# Substitutions in a nanobody designed against nucleoid occlusion protein

Target, bacterial nucleoid occlusion protein: MLGQQHIIKLDIDCIRPNPAQPRRTFPTQELKELADSIASNGLLQPIVVRRDSNGYELVAGERRLRACKSLGMREVPVLITSCTERESAIFALTENLQREDLNMFEEAEGIRKLIEEWNITQEECAARLGRSQSAVANKLRLLKLPGSVRELILENHLTERHARALLRLPDVQQQKQVLELILKGQLNVQQTDQLINKILENTPKHRQHQMPIIKDMRIFENTIQHAVSTLRQTGVSAETFQTETDDYVEWVVRIPKPDSAGKKPA

Starting nanobody, numbered sequentially along the chain: QVQLAESGGGLVQPGGSLRLSCSASGGTFDILRMGWYRQAPGKQRELVASIGSSEGAITNYADSVKGRFTISRDNVEKRVYLEMNNLKPEDTAVYYCNADDGWDDYWGQGTQVTVSS

Computed backbone of the complex, before any changes:
């Protein structure tokens, strides 16, 4: 346990922003309210920085730092922590993810960065955010939706459960078509799921025409024909024929049995 | 995004006075920390004065200009001023207006102030 915290005052302009923190547009009314609170009550929680070769870098407290700057403060109380650049980035992203004004896709992107760019597990990410692992996995899946679909979901104030329902549709055009139906009918999540269930049950079996692992059937055909030719070189009169349907290619090889014995073609 | 334009520089005799003005456009002026910096030839740019955005905002001054210079701002006209009195030859520099929204710094082109007899 930490028995001692050393808070010092640093020149506010010596603190660099955290490069892993997403840039924000111009501060909102909330920052003005925070600045007013700091002016009335003082800065009750110190800003957390780390020391590096270039001076001091922000680890936590971006909004407090910006509020202090807007007030004109020259020095601010800081807590200097010994953490790596990786730990600093993880803290900054985790702090950002605790904001109540994030939309579902912003939250998902933050989770993706923690897991994929900073190599923490879904389990560790869930623990840091106070969430279940299934909640984290569900958020990550939202990023499979194309940007155009995400924009429509946000513009029309649809819920995360609507977004997850749309992920059941493999085709972007279907997702957009279903989205239009959801908006026109003002469908709730249950009605949306029922609509999608019906679409998926009525979808033609076009996926059965996909051959995902065979790049070129001619290579496979050549292998079969080579085997038959080898057999023919031994004097066996093998026959082949091919039938192709929408669903499969069928090859039949007919090899005469030896009890046709005595037949030796010249 | 925020654009700054300085005016009011020039040549003045020692003991004289100048008033620098900086207009700001773009962004939200009422949350910007504003300031004046100066850079003499061969020297690093240094803070002269800064002022916070709120009414009754905190002002800061370099020790070398305290009591002689006054920073003020007009949030309606989106201007910041530097009243410079009892000017000395060591005040000779290019003076730059600065705005800081907590993420980015914005700078003007600078205005020359020369104090010489």
């Amino acid at each position: 346990m930490l028995g001692q915290q050393h808070i010092i005052k640093l020149d506010i302009d010596c603190i660099r922003p955290n490069p892993a923190q997403p840039r924000r547009t111009f501060p909102t009314q909330e920052l003005k309210e925070l600045a007013d609170s700091i002016a009335s009550n003082g800065l009750l929680q110190p800003i957390v920085v780390r020391r590096d070769s270039n001076g001091y870098e922000l680890v936590a407290g971006e909004r407090r730092l910006r509020a202090c700057k807007s007030l004109g403060m020259r020095e601010v109380p800081v807590l200097i922590t010994s953490c790596t650049e990786r730990e600093s980035a993880i803290f900054a992203l985790t702090e950002n993810l605790q904001r109540e004004d994030l939309n579902m896709f912003e939250e998902a992107e933050g989770i993706r960065k923690l897991i994929e760019e900073w190599n923490i597990t879904q389990e560790e990410c869930a623990a840091r955010l106070g969430r279940s692992q299934s909640a984290v996995a569900n958020k990550l899946r939202l990023l499979k939706l194309p940007g155009s679909v995400r924009e429509l979901i946000l513009e029309n104030h649809l819920t995360e459960r609507h977004a997850r329902a749309l992920l059941r549709l493999p085709d972007v055009q279907q997702q957009k078509q279903v989205l239009e139906l959801i908006l026109k009918g003002q469908l709730n999540v249950q009605q949306t799921d029922q609509l999608i269930n019906k679409i998926l049950e009525n979808t033609p079996k076009h996926r059965q025409h996909q051959m995902p692992i065979i790049k070129d059937m001619r290579i496979f055909e050549n292998t079969i024909q080579h085997a038959v030719s080898t057999l023919r070189q031994t004097g066996v009169s093998a026959e082949t024929f091919q039938t192709e349907t929408d669903d499969y290619v069928e090859w039949v090889v007919r090899i005469p049995k030896p009890d046709s014995a005595g037949k030796k073609p010249a | 995004q925020v654009q700054l334009a300085e005016s009011g520089g020039g040549l003045v005799q020692p003991g004289g006075s100048l008033r620098l003005s900086c207009s700001a456009s773009g962004g939200t002026f009422d949350i910007l920390r504003m300031g004046w910096y100066r850079q003499a030839p061969g020297k690093q740019r240094e803070l002269v004065a800064s002022i916070g955005s709120s009414e009754g905002a905190i002002t800061n001054y370099a020790d070398s200009v305290k009591g002689r210079f006054t920073i003020s701002r007009d949030n309606v006209e989106k201007r910041v001023y530097l009243e410079m009195n009892n000017l000395k030859p060591e005040d000779t520099a290019v003076y730059y207006c600065n705005a800081d929204d907590g993420w980015d710094d914005y700078w003007g082109q600078g205005t020359q102030v020369t104090v010489s007899s």

All structures and effects on binding are computed, not measured, and may be mistaken.

## Round 1: R33I/G52Y

R33I/G52Y is predicted to be strongly deleterious relative to the starting design, which remains the parent sequence. Binder R33, in CDR1, forms a salt bridge with target D13 and rests against target K69 and G72. Binder G52, in CDR2, just grazes target S70, L71 and G72. The variant cannot be placed reliably on the target. Isoleucine removes a paired charge and tyrosine adds a large ring where there was no side chain, so either could be responsible.

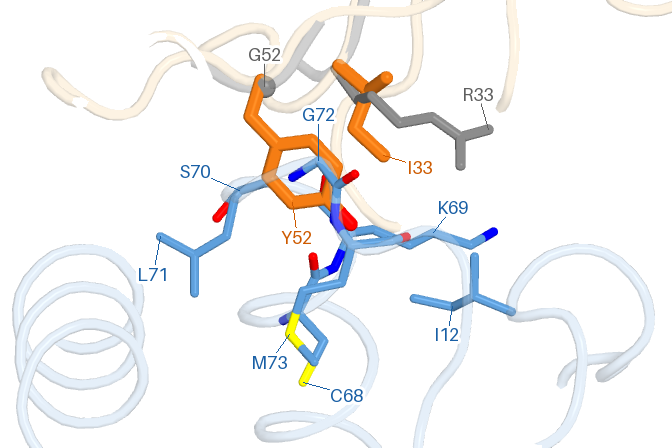
R33I/G52Y overlaid on the parent pose near target K69, S70, L71 and G72, with old side chains in gray, new ones in orange and target residues in blue. Each close-up shows one of several predicted models, with close polar atoms joined by dashes; a bond that most other predictions lack is treated as absent in the text.

## Round 2: R33Y/D100N

R33Y/D100N is also predicted to be strongly deleterious. In the parent sequence, binder R33 pairs with target D13, while binder D100, in CDR3, pairs with target K69. Each also lies near the like-charged target residue of the other pair, suggesting a compact, balanced cluster of charges. The substitutions neutralize the binder's half of this cluster, and no dependable binding mode emerges.

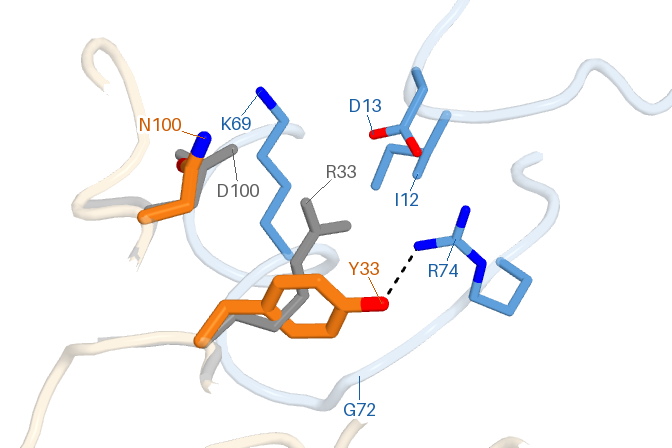
R33Y/D100N with target D13, K69, G72 and R74.

## Round 3: I58K/W103K

The predicted effect of I58K/W103K is strongly deleterious. Binder I58, in CDR2, makes a backbone hydrogen bond with target L71 and lies against target G72 and M73. Binder W103, in CDR3, contacts target P17, R23 and E62. With lysine at both sites, the binder's placement becomes uncertain. Flexible, charged side chains may be poor replacements for these hydrophobic surfaces, although their separate effects are unresolved.

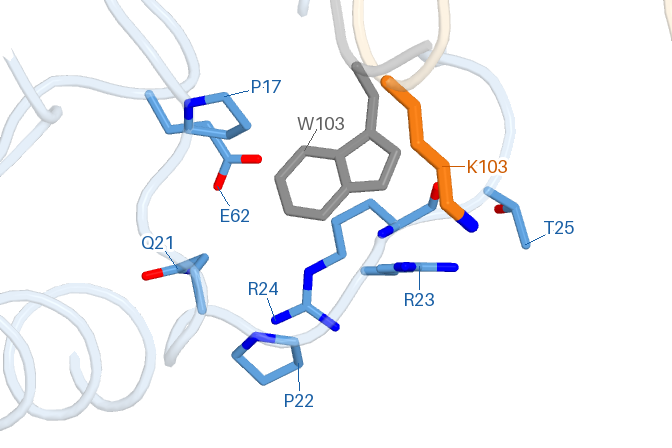
W103K overlaid on the parent pose near target P17, R23, R24 and E62.

## Round 4: R33S

R33S alone is predicted to be strongly deleterious. Serine has neither the charge nor the reach to reproduce the arginine's salt bridge with target D13, and the variant has no well-defined position on the target. Replacing binder R33 is thus enough to disrupt the modelled complex. Its charge pairing and packing apparently outweigh any repulsion from nearby target K69.

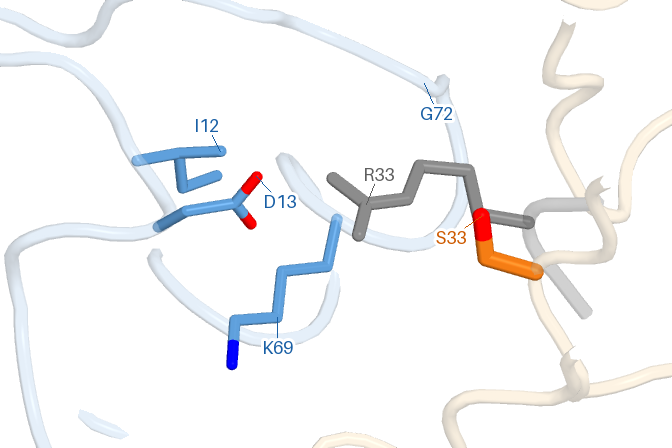
R33S with target I12, D13, K69 and G72.

## Round 5: G52S/S54D

For G52S/S54D, the prediction is strongly deleterious. Both CDR2 residues make only glancing contact with target S70 and L71 in the parent sequence, yet the variant yields no reliable complex. The loss of such light contacts explains little. Binder position 52 may require glycine's small size or backbone freedom, and aspartate at 54 may be unfavorable near the target's backbone carbonyls.

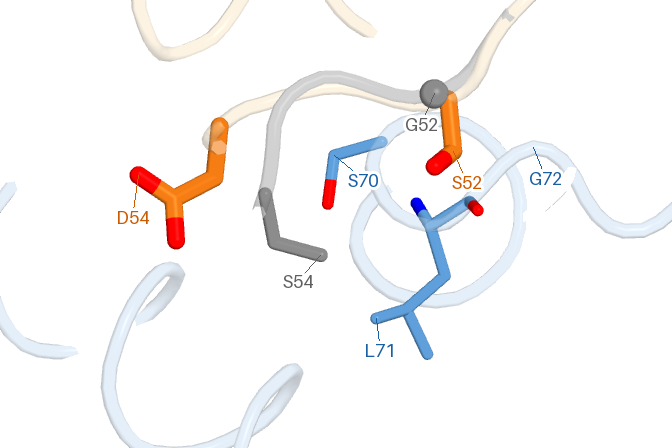
G52S/S54D superimposed on the parent pose beside target S70, L71 and G72.

## Round 6: S53T/W103L

S53T/W103L is predicted to be deleterious, and the starting design remains the parent sequence. Binder S53, in CDR2, hydrogen-bonds to the backbone of target S70, while binder W103 lies against target P17, R23 and E62. The variant's contacts cannot be assigned with confidence. Threonine keeps the hydroxyl but adds a methyl group that might crowd the site, and leucine offers less packing surface than tryptophan. Either could account for the decline.

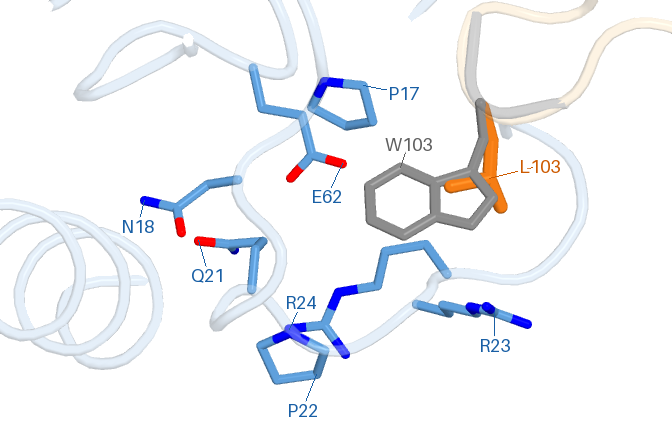
W103L superimposed on the parent pose near target P17, R23, R24 and E62.

## Round 7: G56N/G102W

G56N/G102W is predicted to be strongly beneficial and becomes the parent sequence. Binder G102, in CDR3, only brushes target R66 and K69, whereas W102 packs against target I15, R16, P17, L58, E62, L65 and R66. Its binder neighbor W103 gives up contact with target E62. In CDR2, G56 has no persistent contact, and N56 only skims target A39 and L71.

The broad indole ring suits a patch formed by isoleucine, proline, leucines and the aliphatic stems of charged residues. This makes G102W the likelier source of the gain, although the two substitutions are not introduced separately.

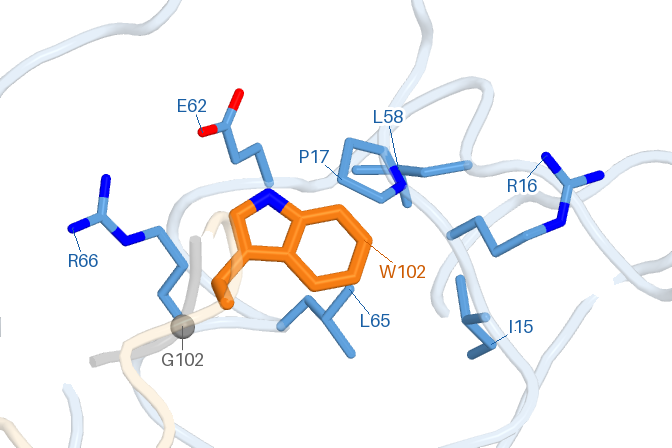
G102W among target I15, R16, P17, L58, E62, L65 and R66.

## Round 8: G52A

Against the new parent sequence, G52A is predicted to be strongly deleterious. Adding just a methyl group beside target S70, L71 and G72 leaves the binder without a reliable placement. Glycine probably lets CDR2 approach this segment closely, or adopt the shape needed for the neighboring backbone hydrogen bonds. A residue with very little direct contact can therefore still be critical.

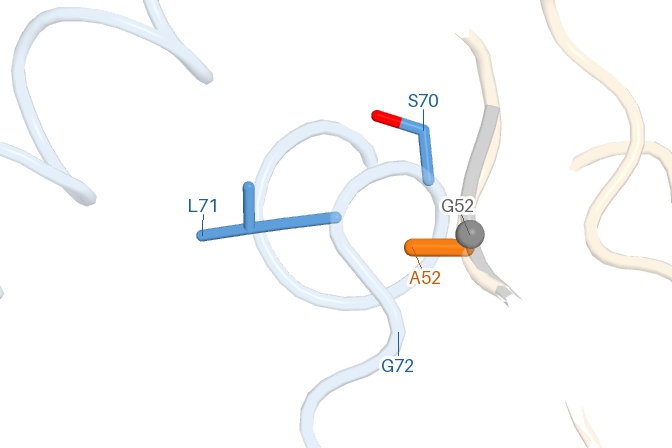
G52A overlaid on the parent pose beside target S70, L71 and G72.

## Round 9: G52H/S54K

A strongly deleterious effect is predicted for G52H/S54K. Binder G52 and S54 both lightly touch target S70 and L71, and S54 also borders target D36. Lysine could in principle pair with that aspartate, but no dependable complex is obtained. Since even alanine is disfavored at binder position 52, histidine may suffice to explain the result, leaving the effect of S54K unknown.

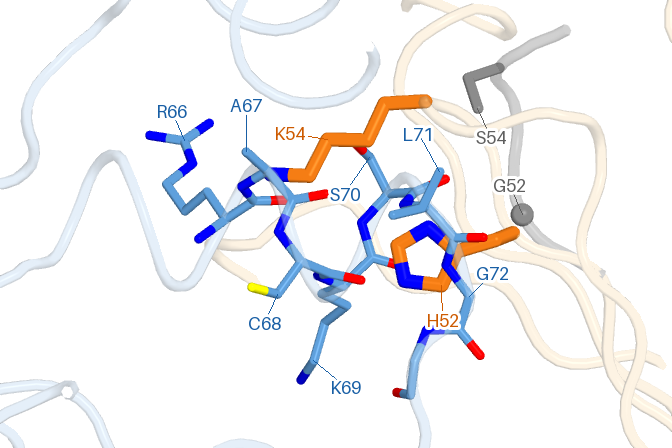
G52H/S54K overlaid on the parent pose along the target segment from R66 to M73.

## Round 10: I31L

I31L is predicted to be neutral and is not carried forward. In the parent sequence, this CDR1 isoleucine rests on target T28 and L31, and leucine keeps both contacts. The two side chains are equal in size and similarly hydrophobic, so this helical surface appears indifferent to where they branch.

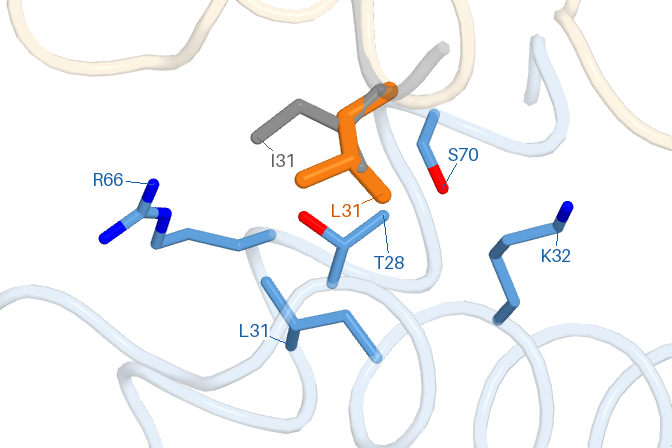
Binder I31L with target T28, L31 and K32.

## Round 11: R33Q/G52Y

R33Q/G52Y is predicted to be strongly deleterious. Glutamine is long and polar but cannot replace arginine's salt bridge with target D13, and tyrosine adds bulk where glycine approaches target S70, L71 and G72. How the variant would sit on the target is unresolved. The outcome agrees with the sensitivity of each binder position when substituted alone.

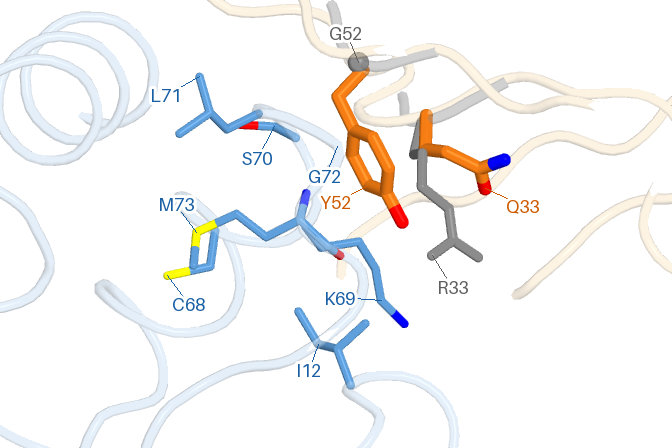
R33Q/G52Y superimposed on the parent pose near target K69, S70, L71 and G72.

## Round 12: D100L

The single substitution D100L is predicted to be strongly deleterious. Binder D100 packs against target K69 and forms a salt bridge with it, while lying close to the like-charged target D13. Leucine would relieve that repulsion, yet the variant has no reliable binding mode. Compensating the lysine's charge seems to matter more, perhaps because binder R33 is also nearby.

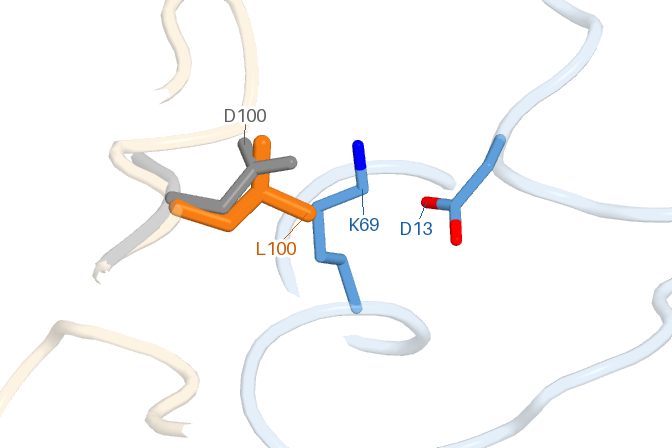
D100L overlaid on the parent pose with target D13 and K69.

## Round 13: S50D

The predicted effect of S50D is neutral, so the parent sequence is retained. Binder S50, in CDR2, scarcely reaches target R74, whereas D50 forms a salt bridge with it. Meanwhile, binder R33 loses its packing against target G72. That loss, or the cost of stripping water from the charged groups, may offset the new ion pair.

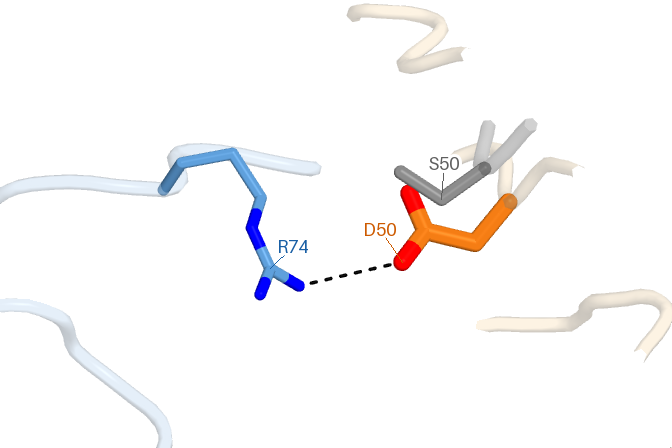
S50D with target R74.

## Round 14: A57S/D104N

A57S/D104N is predicted to be deleterious and is not retained. At CDR2 position 57, alanine and serine both just graze target L71. In CDR3, the salt bridge from D104 to target R23 gives way to a marginal contact from N104, and binder I31 no longer packs against target L31. These losses may contribute, as may a hydroxyl beside the nonpolar target L71, but the paired substitution does not establish the cause.

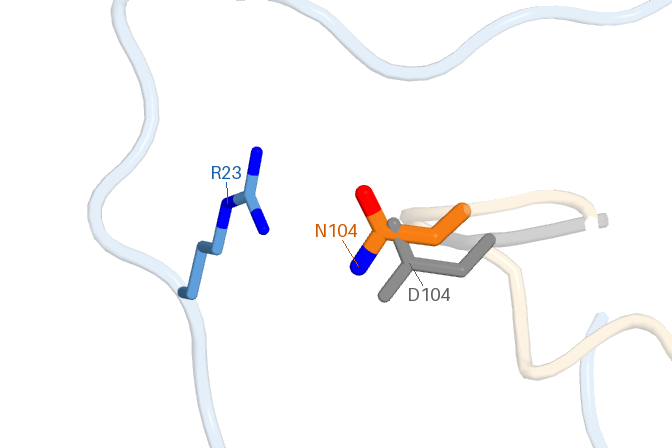
D104N with target R23.

## Round 15: F29E

F29E is predicted to be beneficial and enters the parent sequence. Binder F29, in CDR1, has no lasting target contact, and E29 only brushes target T28. The larger changes occur further along the loop. Binder L32 gains packing against target R66, K69 and S70, while binder D30 loses its packing and salt bridge with target K32, and binder I31 ceases to pack against target L31. The benefit therefore seems indirect, possibly arising from a shift in CDR1 that seats its leucine against the target helix.

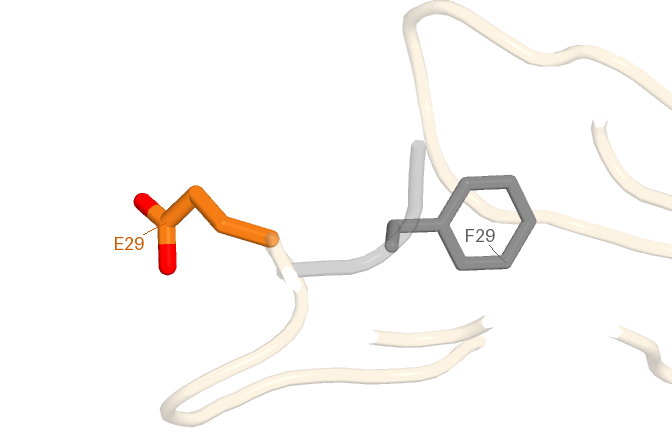
F29E with the previous binder overlaid on the new pose and no target residue near enough to be drawn.

## Round 16: A57G/D104T

A57G/D104T is predicted to be neutral, leaving the parent sequence unchanged. Binder A57 now packs against target L71, whereas G57 only skims target S70 and L71. Binder T104 keeps just a faint contact with target R23 in place of the salt bridge. Unless glycine compensates for its loss, that bridge appears dispensable here, which cautions against attributing the result of round 14 to D104N alone.

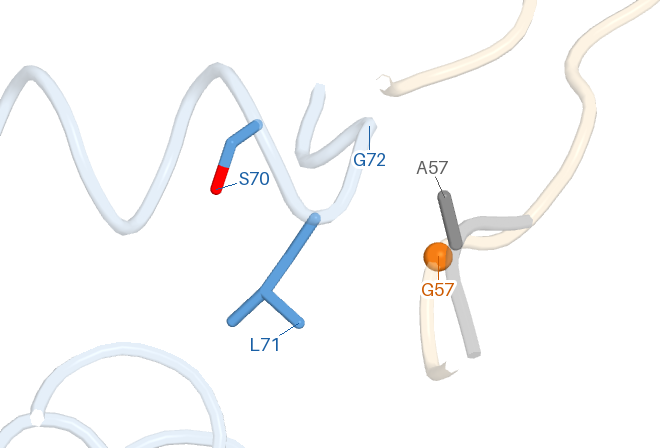
A57G beside target S70, L71 and G72.

## Round 17: W102E

W102E is predicted to be strongly deleterious and is not adopted. Binder W102 covers the patch around target I15, P17, L58 and L65 and hydrogen-bonds to target E62. Glutamate packs only against target E62 and R66, forming a salt bridge with the arginine but placing its charge near that of E62. Binder R33 also gains packing against target K69. These gains apparently fall well short of replacing the buried aromatic surface, supporting a central role for the tryptophan.

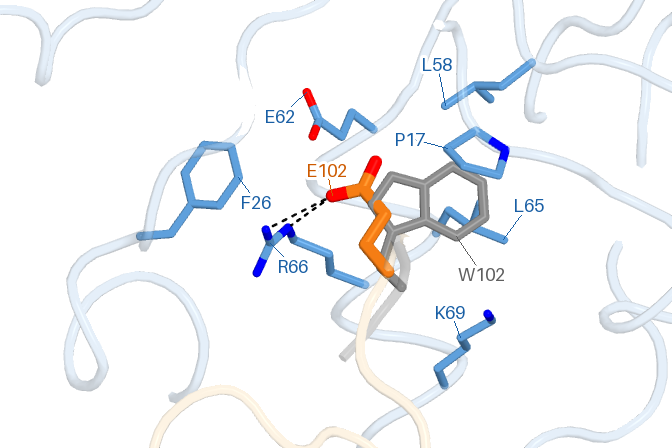
W102E with target P17, L58, E62, L65 and R66.

## Final design and interface requirements

The best design carries F29E/G56N/G102W. Together these substitutions are predicted to be strongly beneficial relative to the start, although the interface is modelled with only moderate confidence.

Final nanobody: QVQLAESGGGLVQPGGSLRLSCSASGGTEDILRMGWYRQAPGKQRELVASIGSSENAITNYADSVKGRFTISRDNVEKRVYLEMNNLKPEDTAVYYCNADDWWDDYWGQGTQVTVSS

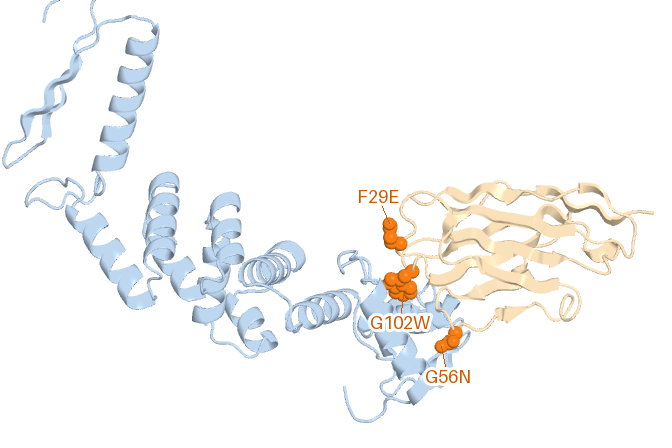
The final complex, with the target in pale blue, the binder in pale orange and the side chains introduced by F29E/G56N/G102W as orange spheres.

The predictions favor a large aromatic side chain at binder position 102, where tryptophan covers target I15, P17, L58 and L65, with binder W103 alongside on target P17, R23, R24 and R66. They also favor two complementary charges, binder R33 for target D13 and binder D100 for target K69.

In CDR2, the preference is for glycine at 52, while binder S53, S54, I58 and framework N60 hydrogen-bond to the target backbone from S70 to G72. In CDR1, glutamate is preferred to phenylalanine at 29, possibly because it helps binder L32 pack against the target.

The changes to avoid, on these predictions, are adding a side chain at binder position 52, removing the charge at 33 or 100, and exchanging W102 for an acidic residue. Replacing binder I58 or W103 is also suspect, though tested only in pairs. Binder positions 31, 50, 57 and 104 tolerate some substitutions, and an added salt bridge does not by itself ensure better predicted binding.